Interviewer: This site mixes greasy and aromatic side chains on its strands with acidic groups that are costly to take out of water. How does a nanobody cover the first kind while satisfying the second? The target is a DUF3168 domain-containing protein from Actinomycetes.

Target sequence: MRAHMEAVKALLAPLGRDVWFIDVPEGRPIAYPYIILWSSTGRMISETLCGTQSDLDDLLGVTCVGVSPEAVWSVSSLVRAALIDKHPQVDGRYVAELRLYDSQNVQADGDVTLPNSNRHPYFGVDLYSLRSTPA

Starting nanobody: QVQLQESGGGLVQPGGSLRLSCAASGTSYGFILMGWYRQAPGKERELVASITNSGRTRYAESVEGRFTISRDNVKNTLYLQMNSLKPEDTAMYYCRDEYYGSWGQGTQVTVSS

Structure prediction before any mutation:
């Protein structure tokens, strides 16, 4: 499964934004907006899925984080254009085109404040169908 | 820190019903994707059902049509309605927040005559 996440990150590379595979460390990334990739088995792809030649039918999570709702809408629009109907390239696998499965509305992150401000960063989440079979 | 607490397990006869609950707290991300998992003795933990924040659901083949996952986003509570229970459903049932990968402590479901 790690290879699938790397392939998705490769599709996002032209956007020029930070893309993380794991929980954001204490102290958030400095560069807004940024993107977090995660799977339905957690923020990391399950080793069971990565360690087998079995079919994959899972949900890919994409979280966009920005300083305003407008920044989140803008970057999530670019992410959707980069991912929808695209085939992540994974050696030895047929990966179906990514399809948007579900979306969550943009929300303020009430646990975090922006530097020198009472304001909160915002985030939005898209879930994509991720289907893959051995070639 | 995400805190998950399951409840509602117990002993039930084949064909019976139980409803599991999972109280969730500790994040502002709203528990975007949540799941129920189960683990029988000597077996791997398996996904039973998942539900998104907007209410879209997915089920394991072995439980489809018998189990219903639901959630209350106001209370941050996840539910699993289990109907037509079989001895094969005997397991420890766990609630999971898929975003952070956090697990509850589990609640035992035992189906026997």
């Amino acid at each position: 499964m790690r290879a699938h996440m790397e392939a998705v990150k490769a599709l996002l590379a032209p956007l020029g934004r930070d893309v993380w595979f794991i929980d954001v460390p204490e102290g958030r990334p400095i560069a807004y907006p940024y993107i977090i990739l995660w799977s339905s088995t957690g923020r990391m792809i399950s080793e069971t899925l990565c360690g087998t030649q079995s079919d994959l039918d899972d949900l890919l999570g994409v979280t966009c984080v920005g300083v305003s709702p407008e920044a989140v809408w803008s970057v999530s629009s670019l992410v959707r254009a980069a991912l929808i109907d695209k085939h992540p390239q994974v050696d030895g696998r047929y990966v179906a085109e990514l399809r948007l499965y579900d979306s969550q509305n943009v929300q303020a992150d009430g646990d975090v404040t922006l530097p020198n401000s009472n304001r909160h960063p915002y985030f939005g989440v898209d879930l994509y169908s991720l289907r893959s079979t051995p070639a | 820190q995400v805190q998950l607490q399951e409840s509602g397990g117990g002993l039930v006869q084949p064909g019976g019903s139980l409803r599991l609950s999972c109280a969730a707290s500790g994040t502002s991300y709203g528990f975007i994707l949540m799941g129920w998992y189960r683990q029988a003795p000597g077996k791997e933990r398996e996904l039973v059902a998942s539900i998104t924040n907007s209410g879209r659901t997915r089920y394991a083949e072995s439980v489809e049509g018998r189990f219903t996952i639901s959630r209350d986003n106001v209370k941050n509570t996840l539910y699993l309605q289990m109907n037509s229970l079989k001895p094969e459903d005997t397991a420890m049932y766990y609630c999971r927040d898929e975003y952070y990968g956090s697990w509850g402590q589990g609640t035992q479901v035992t189906v026997s005559s």

Designer: We can follow that step by step, comparing each variant with the parent, the best design so far. Structures and outcomes alike are computed, from comparisons of predicted interfaces, rather than measured. Numbering runs sequentially along each chain, without an antibody scheme.

Interviewer: The binder's Y29, in CDR1, hydrogen-bonds to target D109 and rests against F123. How does Y29→S look for binding?

Designer: Unremarkable, with predicted binding about unchanged, so the parent stays. Serine keeps both partners and adds a backbone hydrogen bond to target Q107, while binder T27 reaches target D111. These may offset the missing ring.

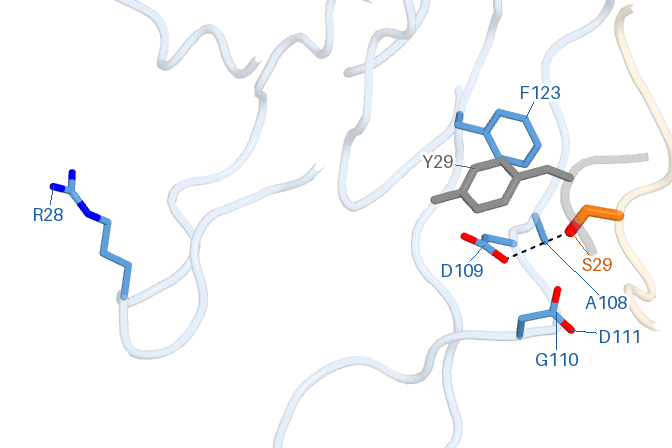
Y29→S, with the old side chain gray, the new one orange, and target residues including D109, D111 and F123 blue. Here and below, any dashes link polar atoms that lie close in one sampled model; the discussion ignores those that don't recur across predictions.

Interviewer: Binder Y100, in CDR3, has no lasting contact with the target. Does Y100→L favour binding or disfavour it?

Designer: Neither, the prediction suggests. Leucine finds no steady partner either, which probably explains the indifference, and the swap is left behind.

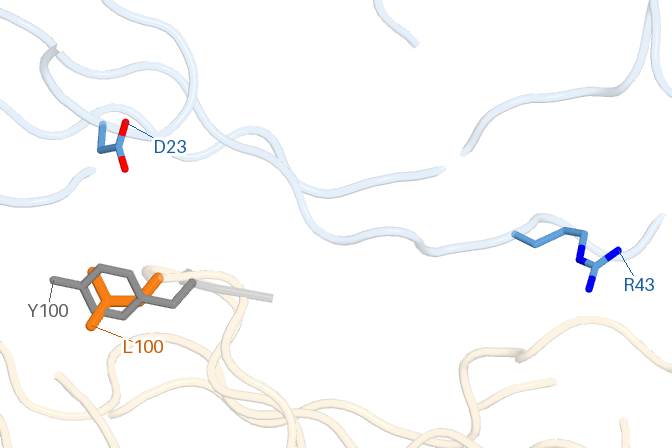
Y100→L, shown with target D23 and R43.

Interviewer: I only have budget for variants that improve binding. Binder S28 hydrogen-bonds to target D109 and D111, Y29 meets target D109 and F123, and Y59 in CDR2 has no steady contact. Does S28→T/Y29→R/Y59→V qualify?

Designer: It qualifies; predicted binding goes up, and this becomes the parent. R29 forms salt bridges with target D109 and D111, lies against F123 and makes a backbone hydrogen bond to Q107. T28 hydrogen-bonds to target D111 and the G110 backbone, binder T27 also bonds to D111, and V59 stays unengaged. A positive charge plausibly suits this acidic loop, but this step alone cannot apportion the credit.

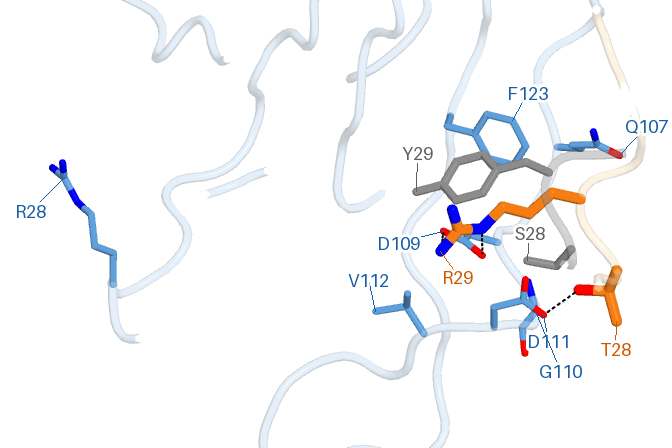
S28→T/Y29→R beside target Q107, D109, G110, D111 and F123.

Interviewer: Binder L33, in CDR1, nestles against target W38 and L59. How does L33→S look?

Designer: Very poor; predicted binding deteriorates sharply, and the nanobody has no reliable placement. Serine is probably too small and polar to cover that hydrophobic patch.

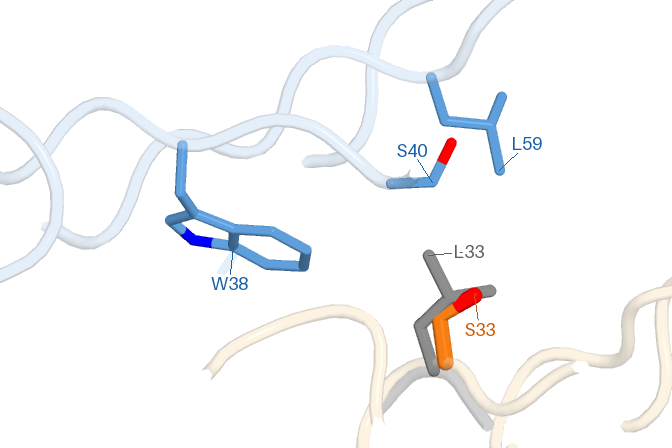
L33→S with target W38, S40 and L59.

Interviewer: In CDR2, binder R58 makes a salt bridge with target D57, hydrogen-bonds to its backbone and lies along D58, L59 and Y101. Is R58→L favourable or unfavourable?

Designer: Unfavourable, as modelled. Leucine keeps only the contact with target L59. It can mimic the greasy stem of arginine, but the charged tip that holds D57 appears to matter.

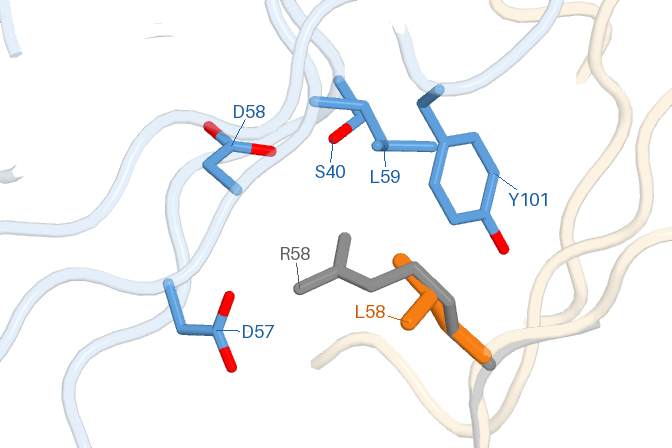
R58→L with target D57, D58, L59 and Y101.

Interviewer: Back to binder L33, on target W38 and L59. Does L33→W earn a place in my budget?

Designer: It doesn't; computed binding goes down. The nanobody adopts a different pose, with the tryptophan against target A96, R131, S132 and T133. I infer that the original patch cannot accommodate the large ring. Taken with serine, that suggests a need for both hydrophobicity and moderate size, and leucine stays.

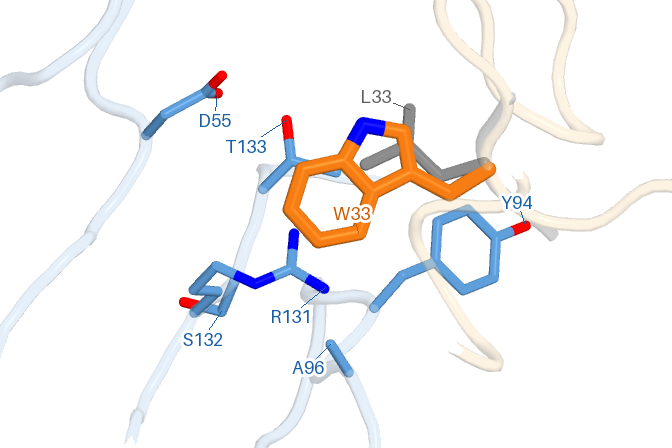
L33→W, with the old binder laid onto the new pose, near target A96, R131, S132 and T133.

Interviewer: Binder T27 hydrogen-bonds to target D111. In CDR2, R56 touches target Y101 and D102 and bonds to the Y101 backbone, while in CDR3, Y99 leans on target W38 and T63. What is the outlook for T27→D/R56→W/Y99→M?

Designer: Very poor; predicted binding falls steeply, with no trustworthy pose to inspect. Aspartate might repel target D111, and tryptophan might not fit where arginine lies, but none of the swaps can be singled out.

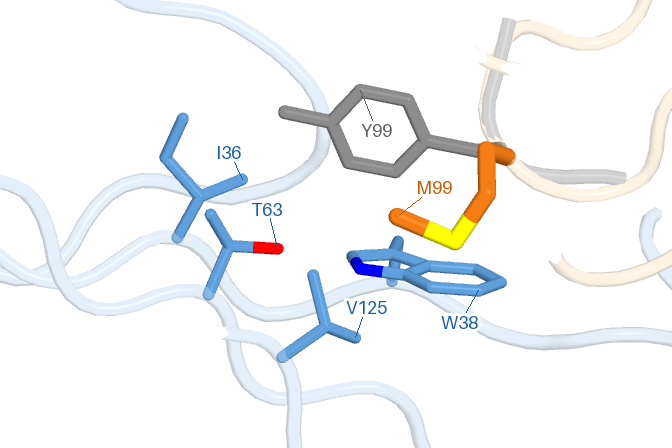
Y99→M, with the variant laid onto the earlier design's pose, near target I36, W38, T63 and V125.

Interviewer: Binder R29 pairs with target D109 and D111 and also contacts Q107 and F123. Does the reversal R29→Y help binding or hurt it?

Designer: It hurts, in the prediction. Tyrosine still touches target D109 and F123, but the salt bridges vanish and its backbone bond goes to Q104. Backbone hydrogen bonds from binder T28 to target D111 and from binder T57 to target Y101 also disappear. This isolates arginine as a contributor in the parent, probably through its charge.

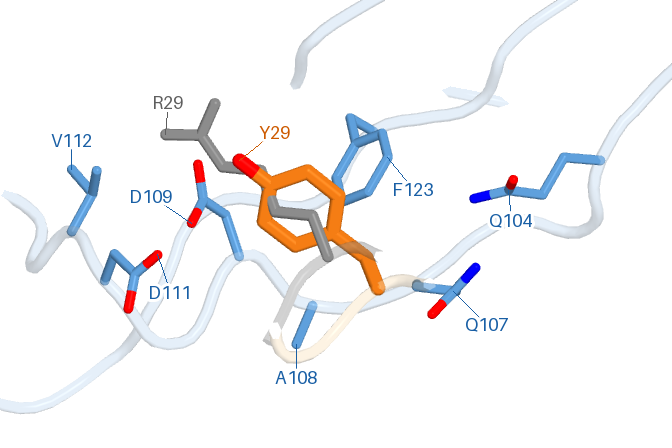
R29→Y with target Q104, Q107, D109, D111 and F123.

Interviewer: Binder S54, in CDR2, hydrogen-bonds to target D102. Is S54→E worth paying for?

Designer: No; expected binding drops. Glutamate touches D102 but loses the hydrogen bond. A hydroxyl can donate to a carboxylate, whereas another carboxylate normally cannot and probably repels it.

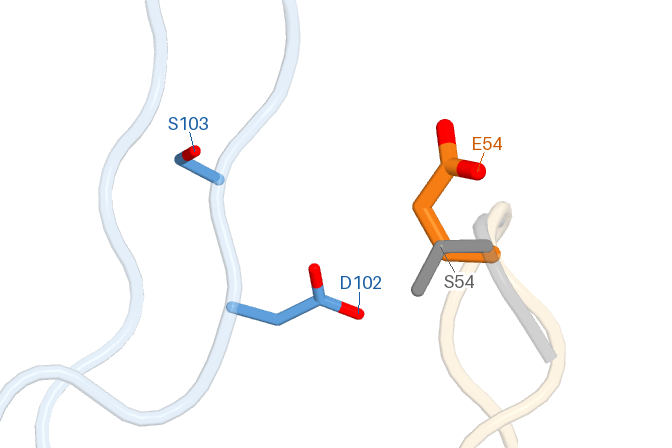
S54→E beside target D102 and S103.

Interviewer: Binder Y99 sits against target W38 and T63. How does Y99→S look?

Designer: Unremarkable; modelled binding hardly moves, and the parent stands. Serine still touches target W38, though the T63 contact goes, as does binder T57's backbone bond to target Y101. The aromatic ring seems dispensable here.

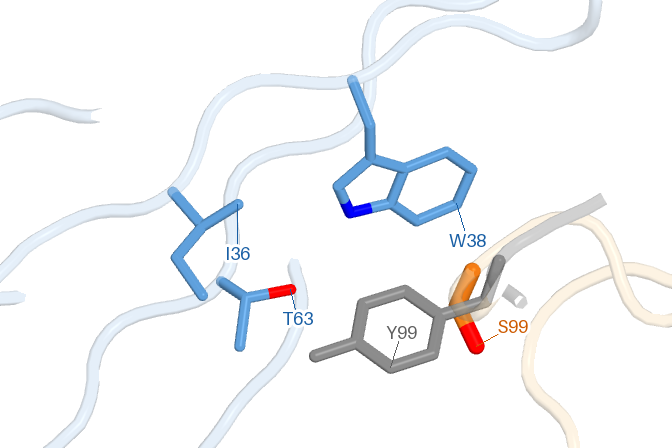
Y99→S with target I36, W38 and T63.

Interviewer: Binder R58 spans target D57, D58, L59 and Y101. Does R58→S favour binding or disfavour it?

Designer: Disfavours it, by the prediction. Serine only grazes target Y101, and binder T57 loses its bond there, although binder T28 gains one to the target's D111 backbone. Neither a greasy nor a small polar replacement matches arginine, which suggests that reach and charge together count.

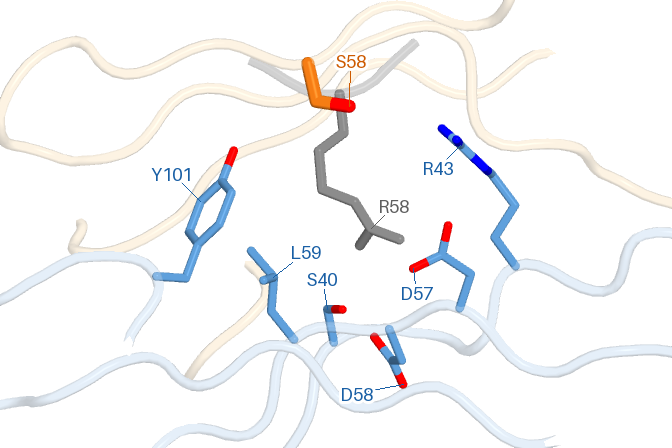
R58→S with target D57, D58, L59 and Y101.

Interviewer: In CDR2, binder T52 touches target Y101, D102 and L127, and both it and S54 hydrogen-bond to D102. Binder Y99 rests on target W38 and T63. Does T52→S/S54→R/Y99→D qualify for my budget?

Designer: It doesn't; predicted binding goes down a long way, and no convincing pose emerges. Disturbing both hydroxyl-bearing partners of target D102 could be responsible, but the swaps arrive together, so the cause stays open.

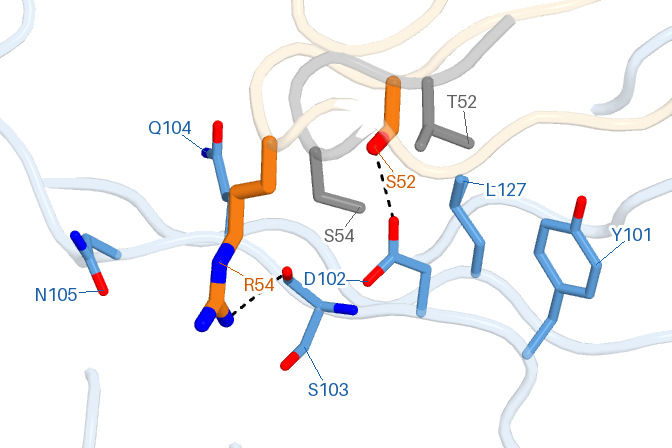
T52→S/S54→R with target Y101, D102, Q104 and L127.

Interviewer: Binder I32, in CDR1, is tucked against target W38, Q104, V125 and L127. How does I32→S look for binding?

Designer: Promising: predicted binding improves, and this is the new parent. Serine keeps contact with target W38 and V125 and hydrogen-bonds to Q104. Binder N53 now touches Q104 too, and binder T28 and R96 gain bonds to the target backbone at D111 and S40 respectively, though R29 loses its salt bridge to D111. A small hydroxyl may satisfy the glutamine's amide while letting neighbouring residues settle in.

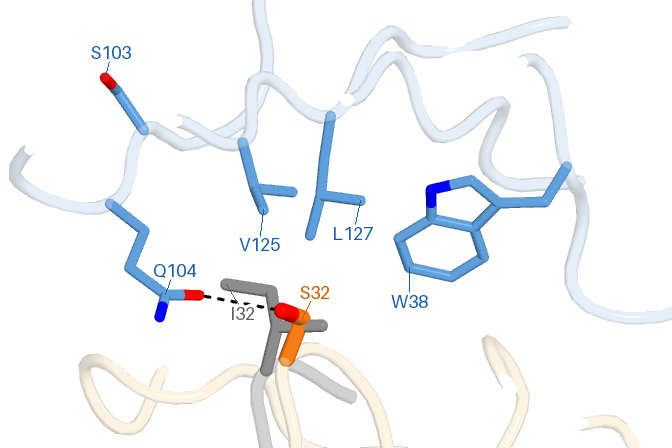
I32→S among target W38, Q104, V125 and L127.

Interviewer: Binder R29 now has its salt bridge to target D109, plus the Q107 and F123 contacts. Does R29→N work for binding or against it?

Designer: Against it, as computed. Asparagine merely brushes target Q104, Q107 and F123, and binder T28 loses bonds to the target backbone at G110 and D111. A shorter, neutral side chain seems less able to hold this loop, so arginine stays.

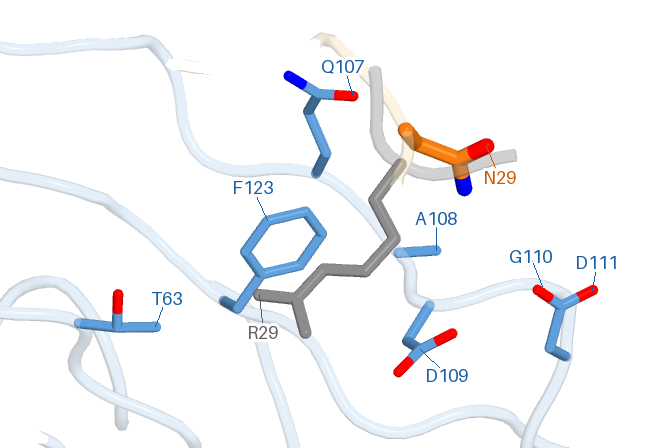
R29→N with target Q107, D109, G110, D111 and F123.

Interviewer: In this parent, binder Y99 lies against target I36 and W38. Should I spend my budget on Y99→E?

Designer: Yes; predicted binding rises, and the swap joins the parent. The pose shifts, and glutamate hydrogen-bonds to target W38 and T63 while still resting on W38. Binder R29 loses its close packing with target D109 but keeps the salt bridge. Glutamate probably reaches the indole NH and threonine hydroxyl in a way serine cannot. Methionine and aspartate appear here only alongside other swaps, so they do not test that idea.

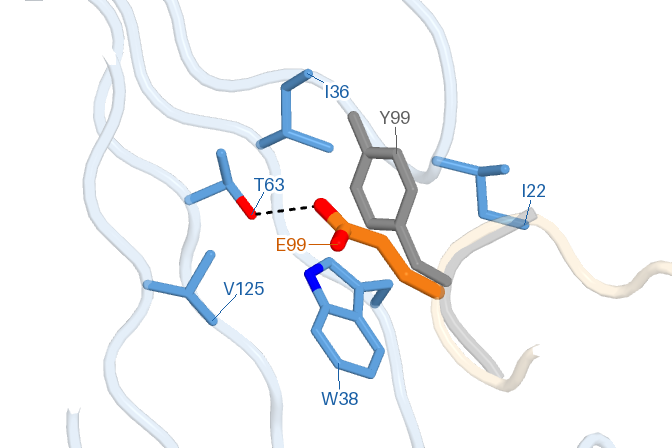
Y99→E with target I36, W38 and T63.

Interviewer: Binder R29 still engages target Q107, D109 and F123. How does R29→S look?

Designer: Very poor; modelled binding deteriorates greatly, leaving no dependable pose. Losing the salt bridge is a likely factor. Serine is about as good as tyrosine in the starting design, so the parent may have come to rely on arginine, though the contacts don't explain the size of the fall.

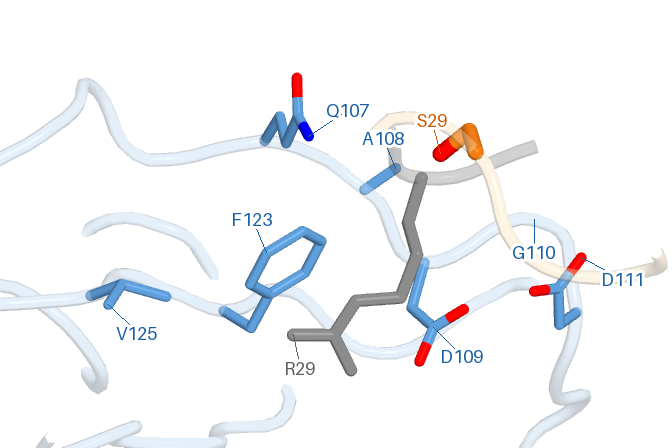
R29→S, with the variant laid onto the earlier design's pose, near target Q107, D109, D111 and F123.

Interviewer: Which design comes out best overall?

Designer: The one carrying S28→T/Y29→R/I32→S/Y59→V/Y99→E. Its predicted binding is far better than that of the start, and its interface is modelled with confidence.

Final nanobody: QVQLQESGGGLVQPGGSLRLSCAASGTTRGFSLMGWYRQAPGKERELVASITNSGRTRVAESVEGRFTISRDNVKNTLYLQMNSLKPEDTAMYYCRDEEYGSWGQGTQVTVSS

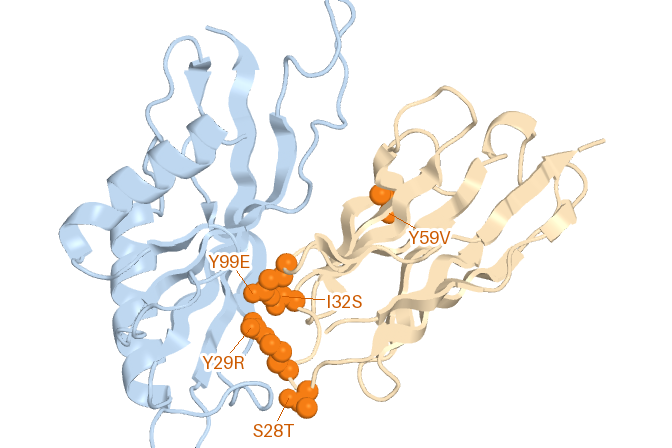
The whole final complex, with the target pale blue, the binder pale orange and the side chains that differ from the start as orange spheres.

Interviewer: So what does this target want from a binder?

Designer: The predictions favour long, positive side chains at its acidic sites: binder R29 against target D109, and binder R58 against target D57. Target D102 is served by the small hydroxyls of binder T52 and S54, and target D111 by binder T27 and T28, although the benefit of S28→T is never isolated.

On the strands, they favour a medium-sized hydrophobic residue, binder L33, over target W38 and L59. Around it they prefer hydrogen-bonding partners of suitable length: binder S32 for target Q104, and binder E99 for target W38 and T63. Binder positions 59 and 100 make no steady contact.

The predictions argue against neutral replacements for either arginine, a tiny polar or very bulky residue at binder position 33, and an acid facing target D102.